The target is a bacterial endonuclease.

Target sequence: MKEFIEKSNQAAAAYLNRRGYEIVEQPWEDDIDSPVSIVAQDEDALVFVSVAARRNSDSFPPEHVNQEELEGFAISWLKDNRDHADCAIRFDRIGLLLISPDRALIRHHVNAWGSCV

Starting antibody Fv, with each chain numbered sequentially: VH: QVQLVESGGGVVRPGRSLRLSCAASGFTISKSGMNWVRQAPGKGLEWVAYISTDGNYKYYRDSVKGRFTISRDDSKNTLYLQMNSLRTEDTAVYYCARYSPIAINEYEEFYGMGVWGLGTTVTVSS VL: DIVMTQSPLSLSVTPGEPASISCRSSQSLLVAKEYNILDWYLQKPGHSPQLLIYLASNRLSGVPDRFSGSGSGTEYTLKISRVEAEDVGVYYCMQSLQYPLTFGQGTKLEIK

Co-folded model of the target and the binder:
């Protein structure tokens, strides 16, 4: 279970790198239960990314997010990282669905805040 | 200038071994899953084997399990297929193929084989 | 094993006319009600195969827009809206949902 979550977060980071994001921090490395798994830069935007994954299913993980929890994380993170305090802020959701032990389908919801109203 | 070049094919008798190599140029294989696909003379395409990006997952068609071993050496940018106990039905052109970095949805592998090698011929005959 | 069945196995087309190739799988290739794990390849005479379409309907960069893929579940179609001389070769569908990965038998496209 812990290995699955770690590999899923690693895959999400690799996906973001392939899409031209710069990985700033990976909070999941210090706290596997962090509501934000990845902090990344996408051009002018600082992006807080939540990651979820499923295996042995034909459905993606639930897409909804806890907005208060994510906002709380971002506020706390920005207090500790003041050189990013003036960036535009965005929240993204990445869902993974495994189709084999080493392959997954990925859904990336850019600006997931708007998706979960 | 993205290219895959296979080598190591030849004519051998049944029961012998060959080692195929697939050298990549213009890109590194370290971020991709890799396949071997073969084509018997006058026949269609037949998947042979796959190795994942990290080398931890290997899959083979049933007719080659136990006889063929796929491997990778990312430091040499090269994919290998060790073929033991060769049979006449293994006669084919062997292609290596990379999953493309297609920007849709992938876990550790890209869907589709976007880069193919030139092929190397293996003939197994008495 | 998932069996892939193509039809027709051979097709002769007048330049400028449409062509259509069918591929049927022995099991559904649809995942998450959205993704069909099926690719289309072209092998031109004397050449290695080349990817045309992935996930049933997505054209690889550089593939002309006269090629289109459609279908879902167990039935898939590759269409060429206006066949050109460079389109000659053998077309294969392939499923990558389950190992072993499996190809259709191939469809040979020729110009009349």
């Amino acid at each position: 279970m812990k290995e699955f979550i770690e590999k899923s977060n690693q895959a999400a980071a690799a996906y973001l790198n392939r899409r031209g994001y710069e990985i700033v921090e990976q909070p999941w490395e210090d706290d596997i239960d962090s509501p934000v798994s990845i902090v990344a830069q996408d051009e002018d935007a600082l992006v807080f990314v939540s990651v979820a994954a499923r295996r042995n299913s034909d459905s993606f993980p639930p897409e909804h997010v806890n907005q208060e929890e994510l906002e709380g994380f971002a506020i706390s993170w920005l207090k500790d990282n003041r050189d990013h305090a003036d960036c535009a802020i965005r929240f993204d959701r990445i869902g993974l669905l495994l189709i084999s032990p080493d392959r997954a389908l990925i859904r990336h919801h850019v600006n997931a805040w708007g998706s979960c109203v | 200038q993205v290219q895959l070049v296979e080598s190591g094919g030849g004519v051998v008798r049944p029961g012998r071994s060959l080692r195929l190599s697939c050298a990549a140029s213009g890109f590194t294989i370290s971020k991709s899953g890799m396949n071997w696909v073969r084509q018997a003379p006058g026949k269609g395409l037949e998947w042979v084997a796959y190795i994942s990006t990290d080398g931890n997952y290997k899959y083979y068609r049933d007719s080659v399990k136990g006889r063929f071993t796929i491997s990778r050496d990312d430091s040499k940018n090269t994919l290998y297929l060790q073929m033991n106990s060769l049979r006449t039905e293994d006669t084919a052109v062997y292609y290596c193929a990379r999953y493309s970095p297609i920007a849709i949805n992938e876990y550790e592998e890209f869907y589709g084989m976007g880069v193919w090698g030139l092929g190397t011929t293996v003939t197994v005959s008495s | 094993d998932i069996v892939m069945t193509q039809s027709p196995l051979s097709l002769s087309v007048t330049p400028g006319e449409p062509a259509s190739i069918s591929c049927r799988s022995s099991q559904s290739l649809l995942v998450a009600k959205e993704y069909n794990i099926l690719d289309w390849y072209l092998q031109k005479p004397g050449h290695s195969p080349q990817l045309l379409i992935y996930l049933a309907s997505n054209r690889l960069s550089g593939v002309p827009d006269r090629f289109s893929g459609s279908g879902s579940g167990t039935e898939y179609t590759l269409k060429i809206s206006r066949v050109e001389a460079e389109d000659v070769g053998v077309y294969y569908c392939m499923q990558s949902l389950q190992y072993p990965l499996t190809f259709g038998q191939g469809t040979k496209l020729e110009i009349k």

All structures and outcomes described here are computational predictions, assessed at the interface, rather than measurements.

The first step, light S96D+Y99R, is predicted to impair binding. Light Asp96 keeps the serine's backbone hydrogen bond to target Arg103 and adds a salt bridge to it. Light Arg99 bonds with target Ser100 and Asp102, but it puts a positive charge beside target Arg103, where the tyrosine offered packing and a hydrogen bond. That exchange may outweigh the new salt bridges. The starting sequence remains the working design.

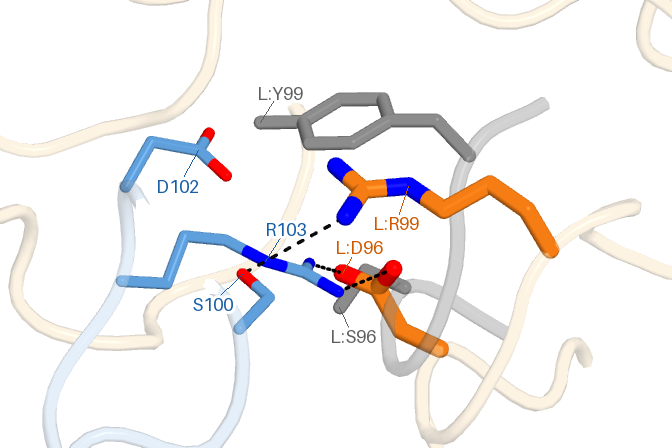
Light S96D+Y99R near target Ser100, Asp102 and Arg103, with old side chains in gray, new ones in orange and target residues in blue. Here and below, any dashes link polar atoms that lie close in one sampled model; the text goes by what most predictions agree on, which may be fewer bonds.

With heavy Y111F, computed binding goes up. The tyrosine, in CDR-H3, has no stable contact with the target, whereas the phenylalanine lies against target Arg103 and hydrogen-bonds to it through the backbone. The pose also shifts: heavy Thr53 gains hydrogen bonds to target Asp102, while heavy Ser52 and Tyr57 lose contact with it. Removing the hydroxyl plausibly lets the loop settle differently against the target. The substitution is carried forward.

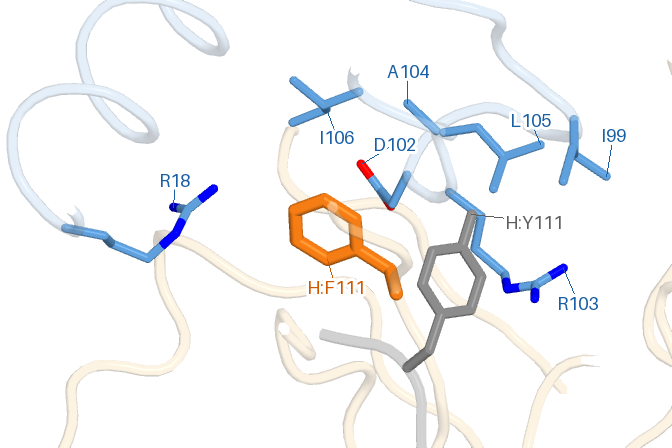
Heavy Y111F with target Arg18, Ile99 and the stretch from Asp102 to Ile106.

Next, heavy Y57D+G112A comes out ahead in the prediction. Heavy Asp57 in CDR-H2 rests on target Pro101 as the tyrosine did, and heavy position 112 makes no lasting contact before or after. Nearby, heavy Phe110 gains contact with target Ala104. Alanine may restrain the loop more than glycine does, but the effects of the two substitutions cannot be separated. Both enter the working design.

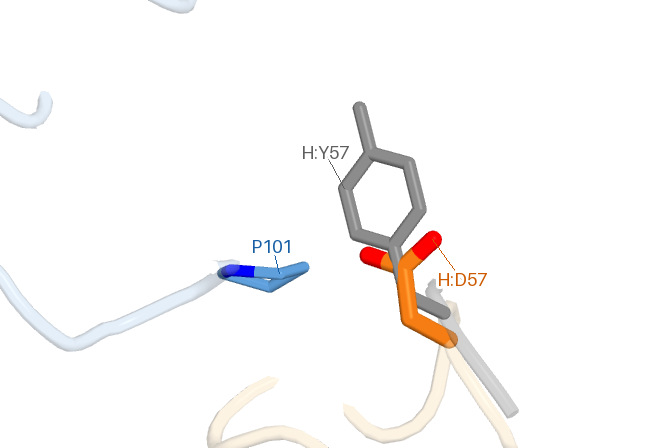
Heavy Y57D beside target Pro101.

Predicted affinity decreases with heavy N105H+F111W. Heavy Asn105 makes a backbone hydrogen bond to target Arg19, a helix residue that the histidine only grazes. Heavy Trp111 still covers target Arg103, but neighboring heavy Phe110 loses its contacts with target Ile99, Arg103 and Ala104. Either the missing bond or the disturbed packing could account for the decline, and the pair is dropped.

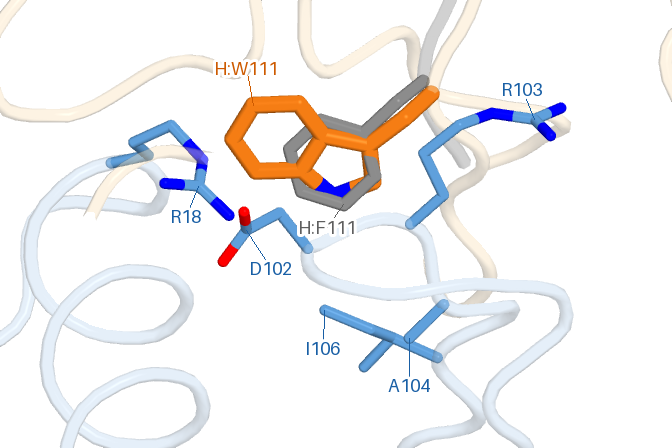
Heavy F111W among target Arg18, Asp102, Arg103, Ala104 and Ile106.

Heavy F110L, together with light Y99F, is predicted to be strongly deleterious. Heavy Phe110 spans target Ile99, Arg103, Ala104 and Leu105, of which the smaller leucine retains only Leu105. Light position 99 is marginal in this pose with either ring, and light Ala32 loses a backbone hydrogen bond to target Asp58. The reduced cover over the target's strands is the likeliest cause, although it is not tested alone. Neither substitution is kept.

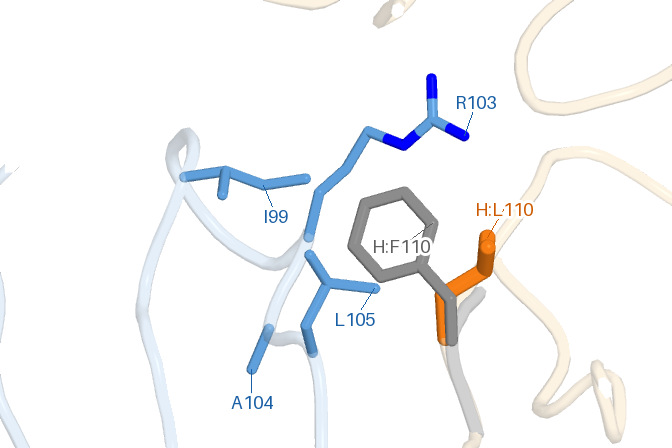
Heavy F110L against target Ile99, Arg103, Ala104 and Leu105.

For heavy G33Y+F111W, computed binding is about unchanged. Heavy Tyr33 reaches target Asp102 and Arg103 and hydrogen-bonds to the backbone of Asp102, a residue the glycine hardly met. Heavy Trp111 adds a bond to the backbone of target Ala104. However, heavy Thr53 loses its bonds to target Asp102, and heavy Tyr50 its bond to target Pro101. Gains and losses appear to cancel, and the working design stands.

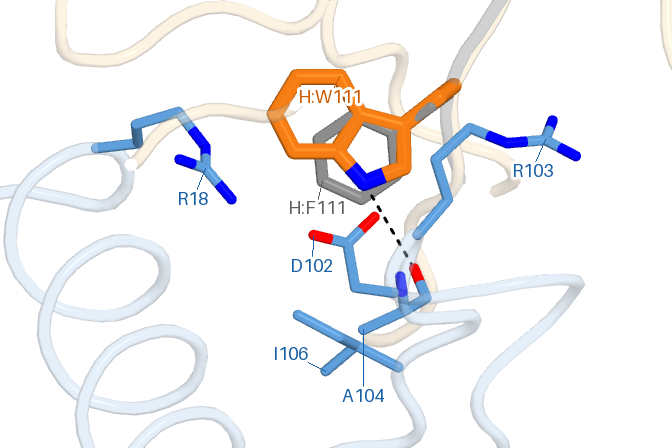
Heavy F111W with target Arg18, Asp102, Arg103, Ala104 and Ile106.

The step to heavy A103V+Y107R comes out far behind in the prediction. Heavy Val103 makes fuller contact with target Arg19 than the alanine did. Heavy Arg107 preserves the main-chain hydrogen bond and packing with target His108 but gives up the tyrosine's contact with target Val110, and heavy Phe110 comes away from target Ile99 and Ala104. An added positive charge may suit this arginine-rich surface poorly, though the valine could also disturb the loop. Both are discarded.

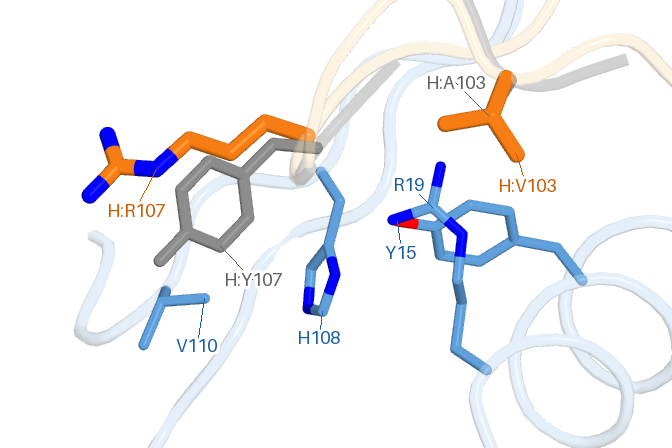
Heavy A103V+Y107R near target Tyr15, Arg19, His108 and Val110.

With heavy E109G+F111E, computed binding goes down sharply. Heavy Glu109 leans on target Tyr15 and forms a salt bridge with target Arg18; glycine loses both, keeping only the main-chain bond to target Ile106. Heavy Glu111 makes a backbone hydrogen bond to target Arg103 but lacks the ring's packing against it. The side chains at these positions thus seem to supply something that backbone bonds cannot replace. The working design is unchanged.

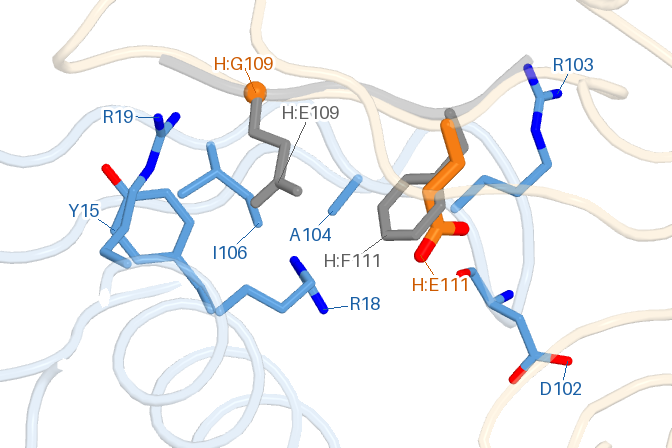
Heavy E109G+F111E with target residues including Tyr15, Arg18, Arg103 and Ile106.

Heavy E109M+F111W is predicted to impair binding severely. Heavy Met109 touches target Tyr15 and Arg18 and holds the main-chain bond to target Ile106, but it cannot form the salt bridge. Heavy Trp111 spreads onto target Ala104 and Ile106, while heavy Phe110 loses target Ile99, Arg103 and Ala104. Along with the previous step, this suggests that the charge at heavy position 109 matters, though crowding by the tryptophan may contribute. The pair is not retained.

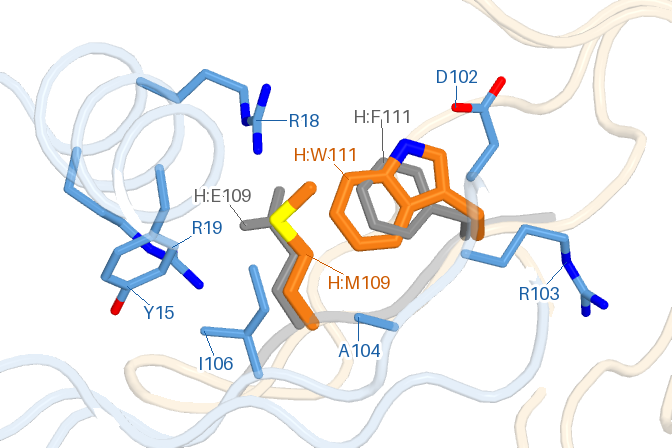
Heavy E109M+F111W with target residues including Tyr15, Arg18, Arg103, Ala104 and Ile106.

Predicted affinity increases with heavy I102L+Y107N. Neither residue at heavy position 102 contacts the target consistently. Heavy Asn107 keeps the main-chain bond and packing with target His108 and loses the contact with target Val110, so the contacts do not explain the gain. Since arginine lost the same contact, that loss alone is unlikely to explain the earlier setback at this position. Both substitutions join the working design.

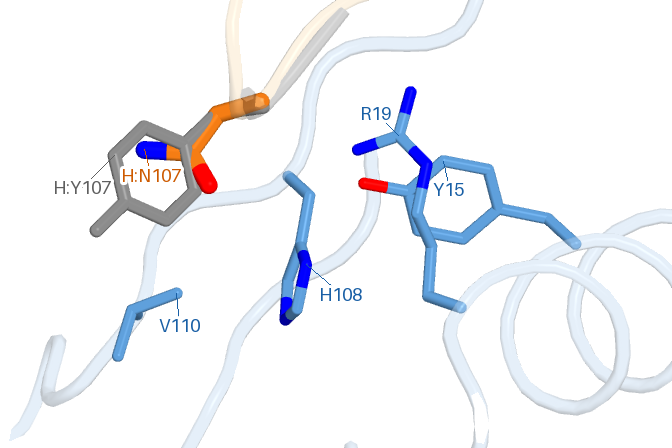
Heavy Y107N near target Tyr15, Arg19, His108 and Val110.

On its own, heavy N105S is predicted to be neutral. In the current working design the asparagine only brushes target Arg19, and the serine does the same. Exchanging one small polar side chain for another at this fringe seems to matter little, and the asparagine stays.

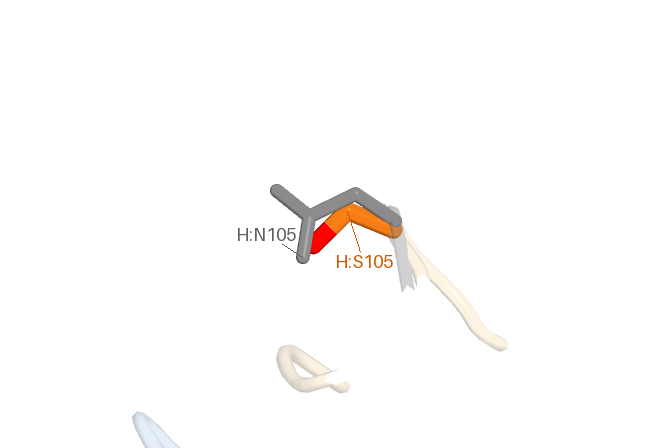
Heavy N105S, with no target residue near enough to be drawn.

Combining heavy G114N with light K33N leaves predicted affinity about level. Neither position engages the target steadily with its old or new residue. Heavy Phe111 loses its backbone hydrogen bond to target Arg103, without an evident net cost. The substitutions are not carried forward.

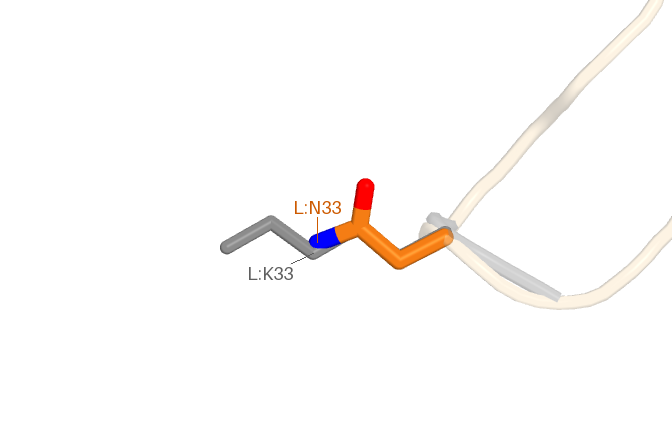
Light K33N, with no target residue within drawing range.

Heavy P101E+F111W comes out behind in the prediction. Heavy Glu101 sits against target Arg18 as the proline did, without forming a salt bridge. Heavy Trp111 adds contact with target Ala104 and Ile106 but loses the backbone bond to target Arg103. Losing the proline's rigidity or accommodating the larger ring may cost more than the added contact returns. The working design is left as it is.

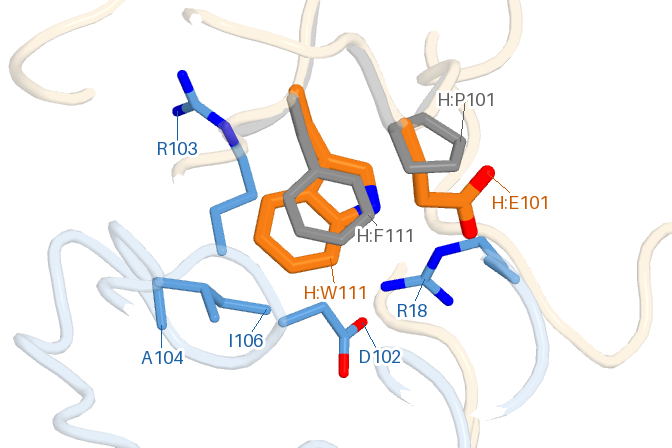
Heavy P101E+F111W beside target Arg18, Asp102, Arg103, Ala104 and Ile106.

With heavy Y50W and light L97M, computed binding holds roughly steady. Heavy Trp50 trades the tyrosine's hydrogen bond to target Asp102 for packing against target Pro101 and Asp102. Light position 97 only skims target Ile99 with either side chain. Elsewhere, heavy Asp57 parts from target Pro101, and light Tyr35 no longer lies against target Arg107. The trade appears even, and it is not adopted.

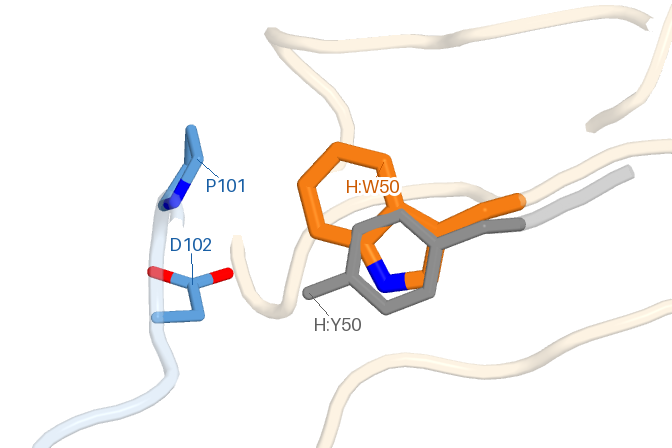
Heavy Y50W beside target Pro101 and Asp102.

The best design overall carries heavy Y57D+I102L+Y107N+Y111F+G112A and an unchanged light chain. It comes out far ahead of the starting sequence in the prediction, and its interface is modelled with confidence.

Final sequence: VH: QVQLVESGGGVVRPGRSLRLSCAASGFTISKSGMNWVRQAPGKGLEWVAYISTDGNDKYYRDSVKGRFTISRDDSKNTLYLQMNSLRTEDTAVYYCARYSPLAINENEEFFAMGVWGLGTTVTVSS VL: DIVMTQSPLSLSVTPGEPASISCRSSQSLLVAKEYNILDWYLQKPGHSPQLLIYLASNRLSGVPDRFSGSGSGTEYTLKISRVEAEDVGVYYCMQSLQYPLTFGQGTKLEIK

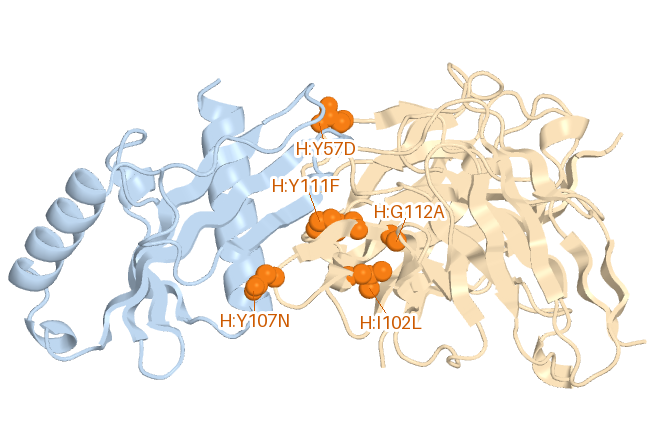
The whole final complex, with the target in pale blue, the binder in pale orange and side chains that differ from the start as orange spheres.

Against this target, the predictions favor a CDR-H3 that runs along the target strand from Arg103 to His108, with main-chain hydrogen bonds from heavy positions 107 and 109 to target His108 and Ile106. They favor phenylalanine at heavy 110, covering the patch around target Ile99 and Leu105, and at heavy 111, against target Arg103. The latter is the only gain traced to a single substitution. Acidic side chains complement the target's arginines: heavy Glu109 pairs with target Arg18 and Arg19, and heavy Glu108 and light Glu34 with target Arg107. A small, neutral asparagine suffices at heavy 107.

Around this core, heavy Tyr50 and Thr53 supply hydrogen bonds to target Asp102, and light Ser96 to target Arg103. Light Val31, Ala32 and Tyr35 provide nonpolar contact across target Ile99, Phe60 and Leu105, with the light Ala32 backbone bonded to target Asp58.

The predictions disfavor designs that remove the charge at heavy 109, replace the ring at heavy 110 with leucine or at heavy 111 with glutamate, or place arginine at heavy 107 or light 99, although each of these lessons rests on paired substitutions. Extra bulk is no sure gain either: tryptophan at heavy 111 often adds contacts, yet no design containing it is predicted to improve binding.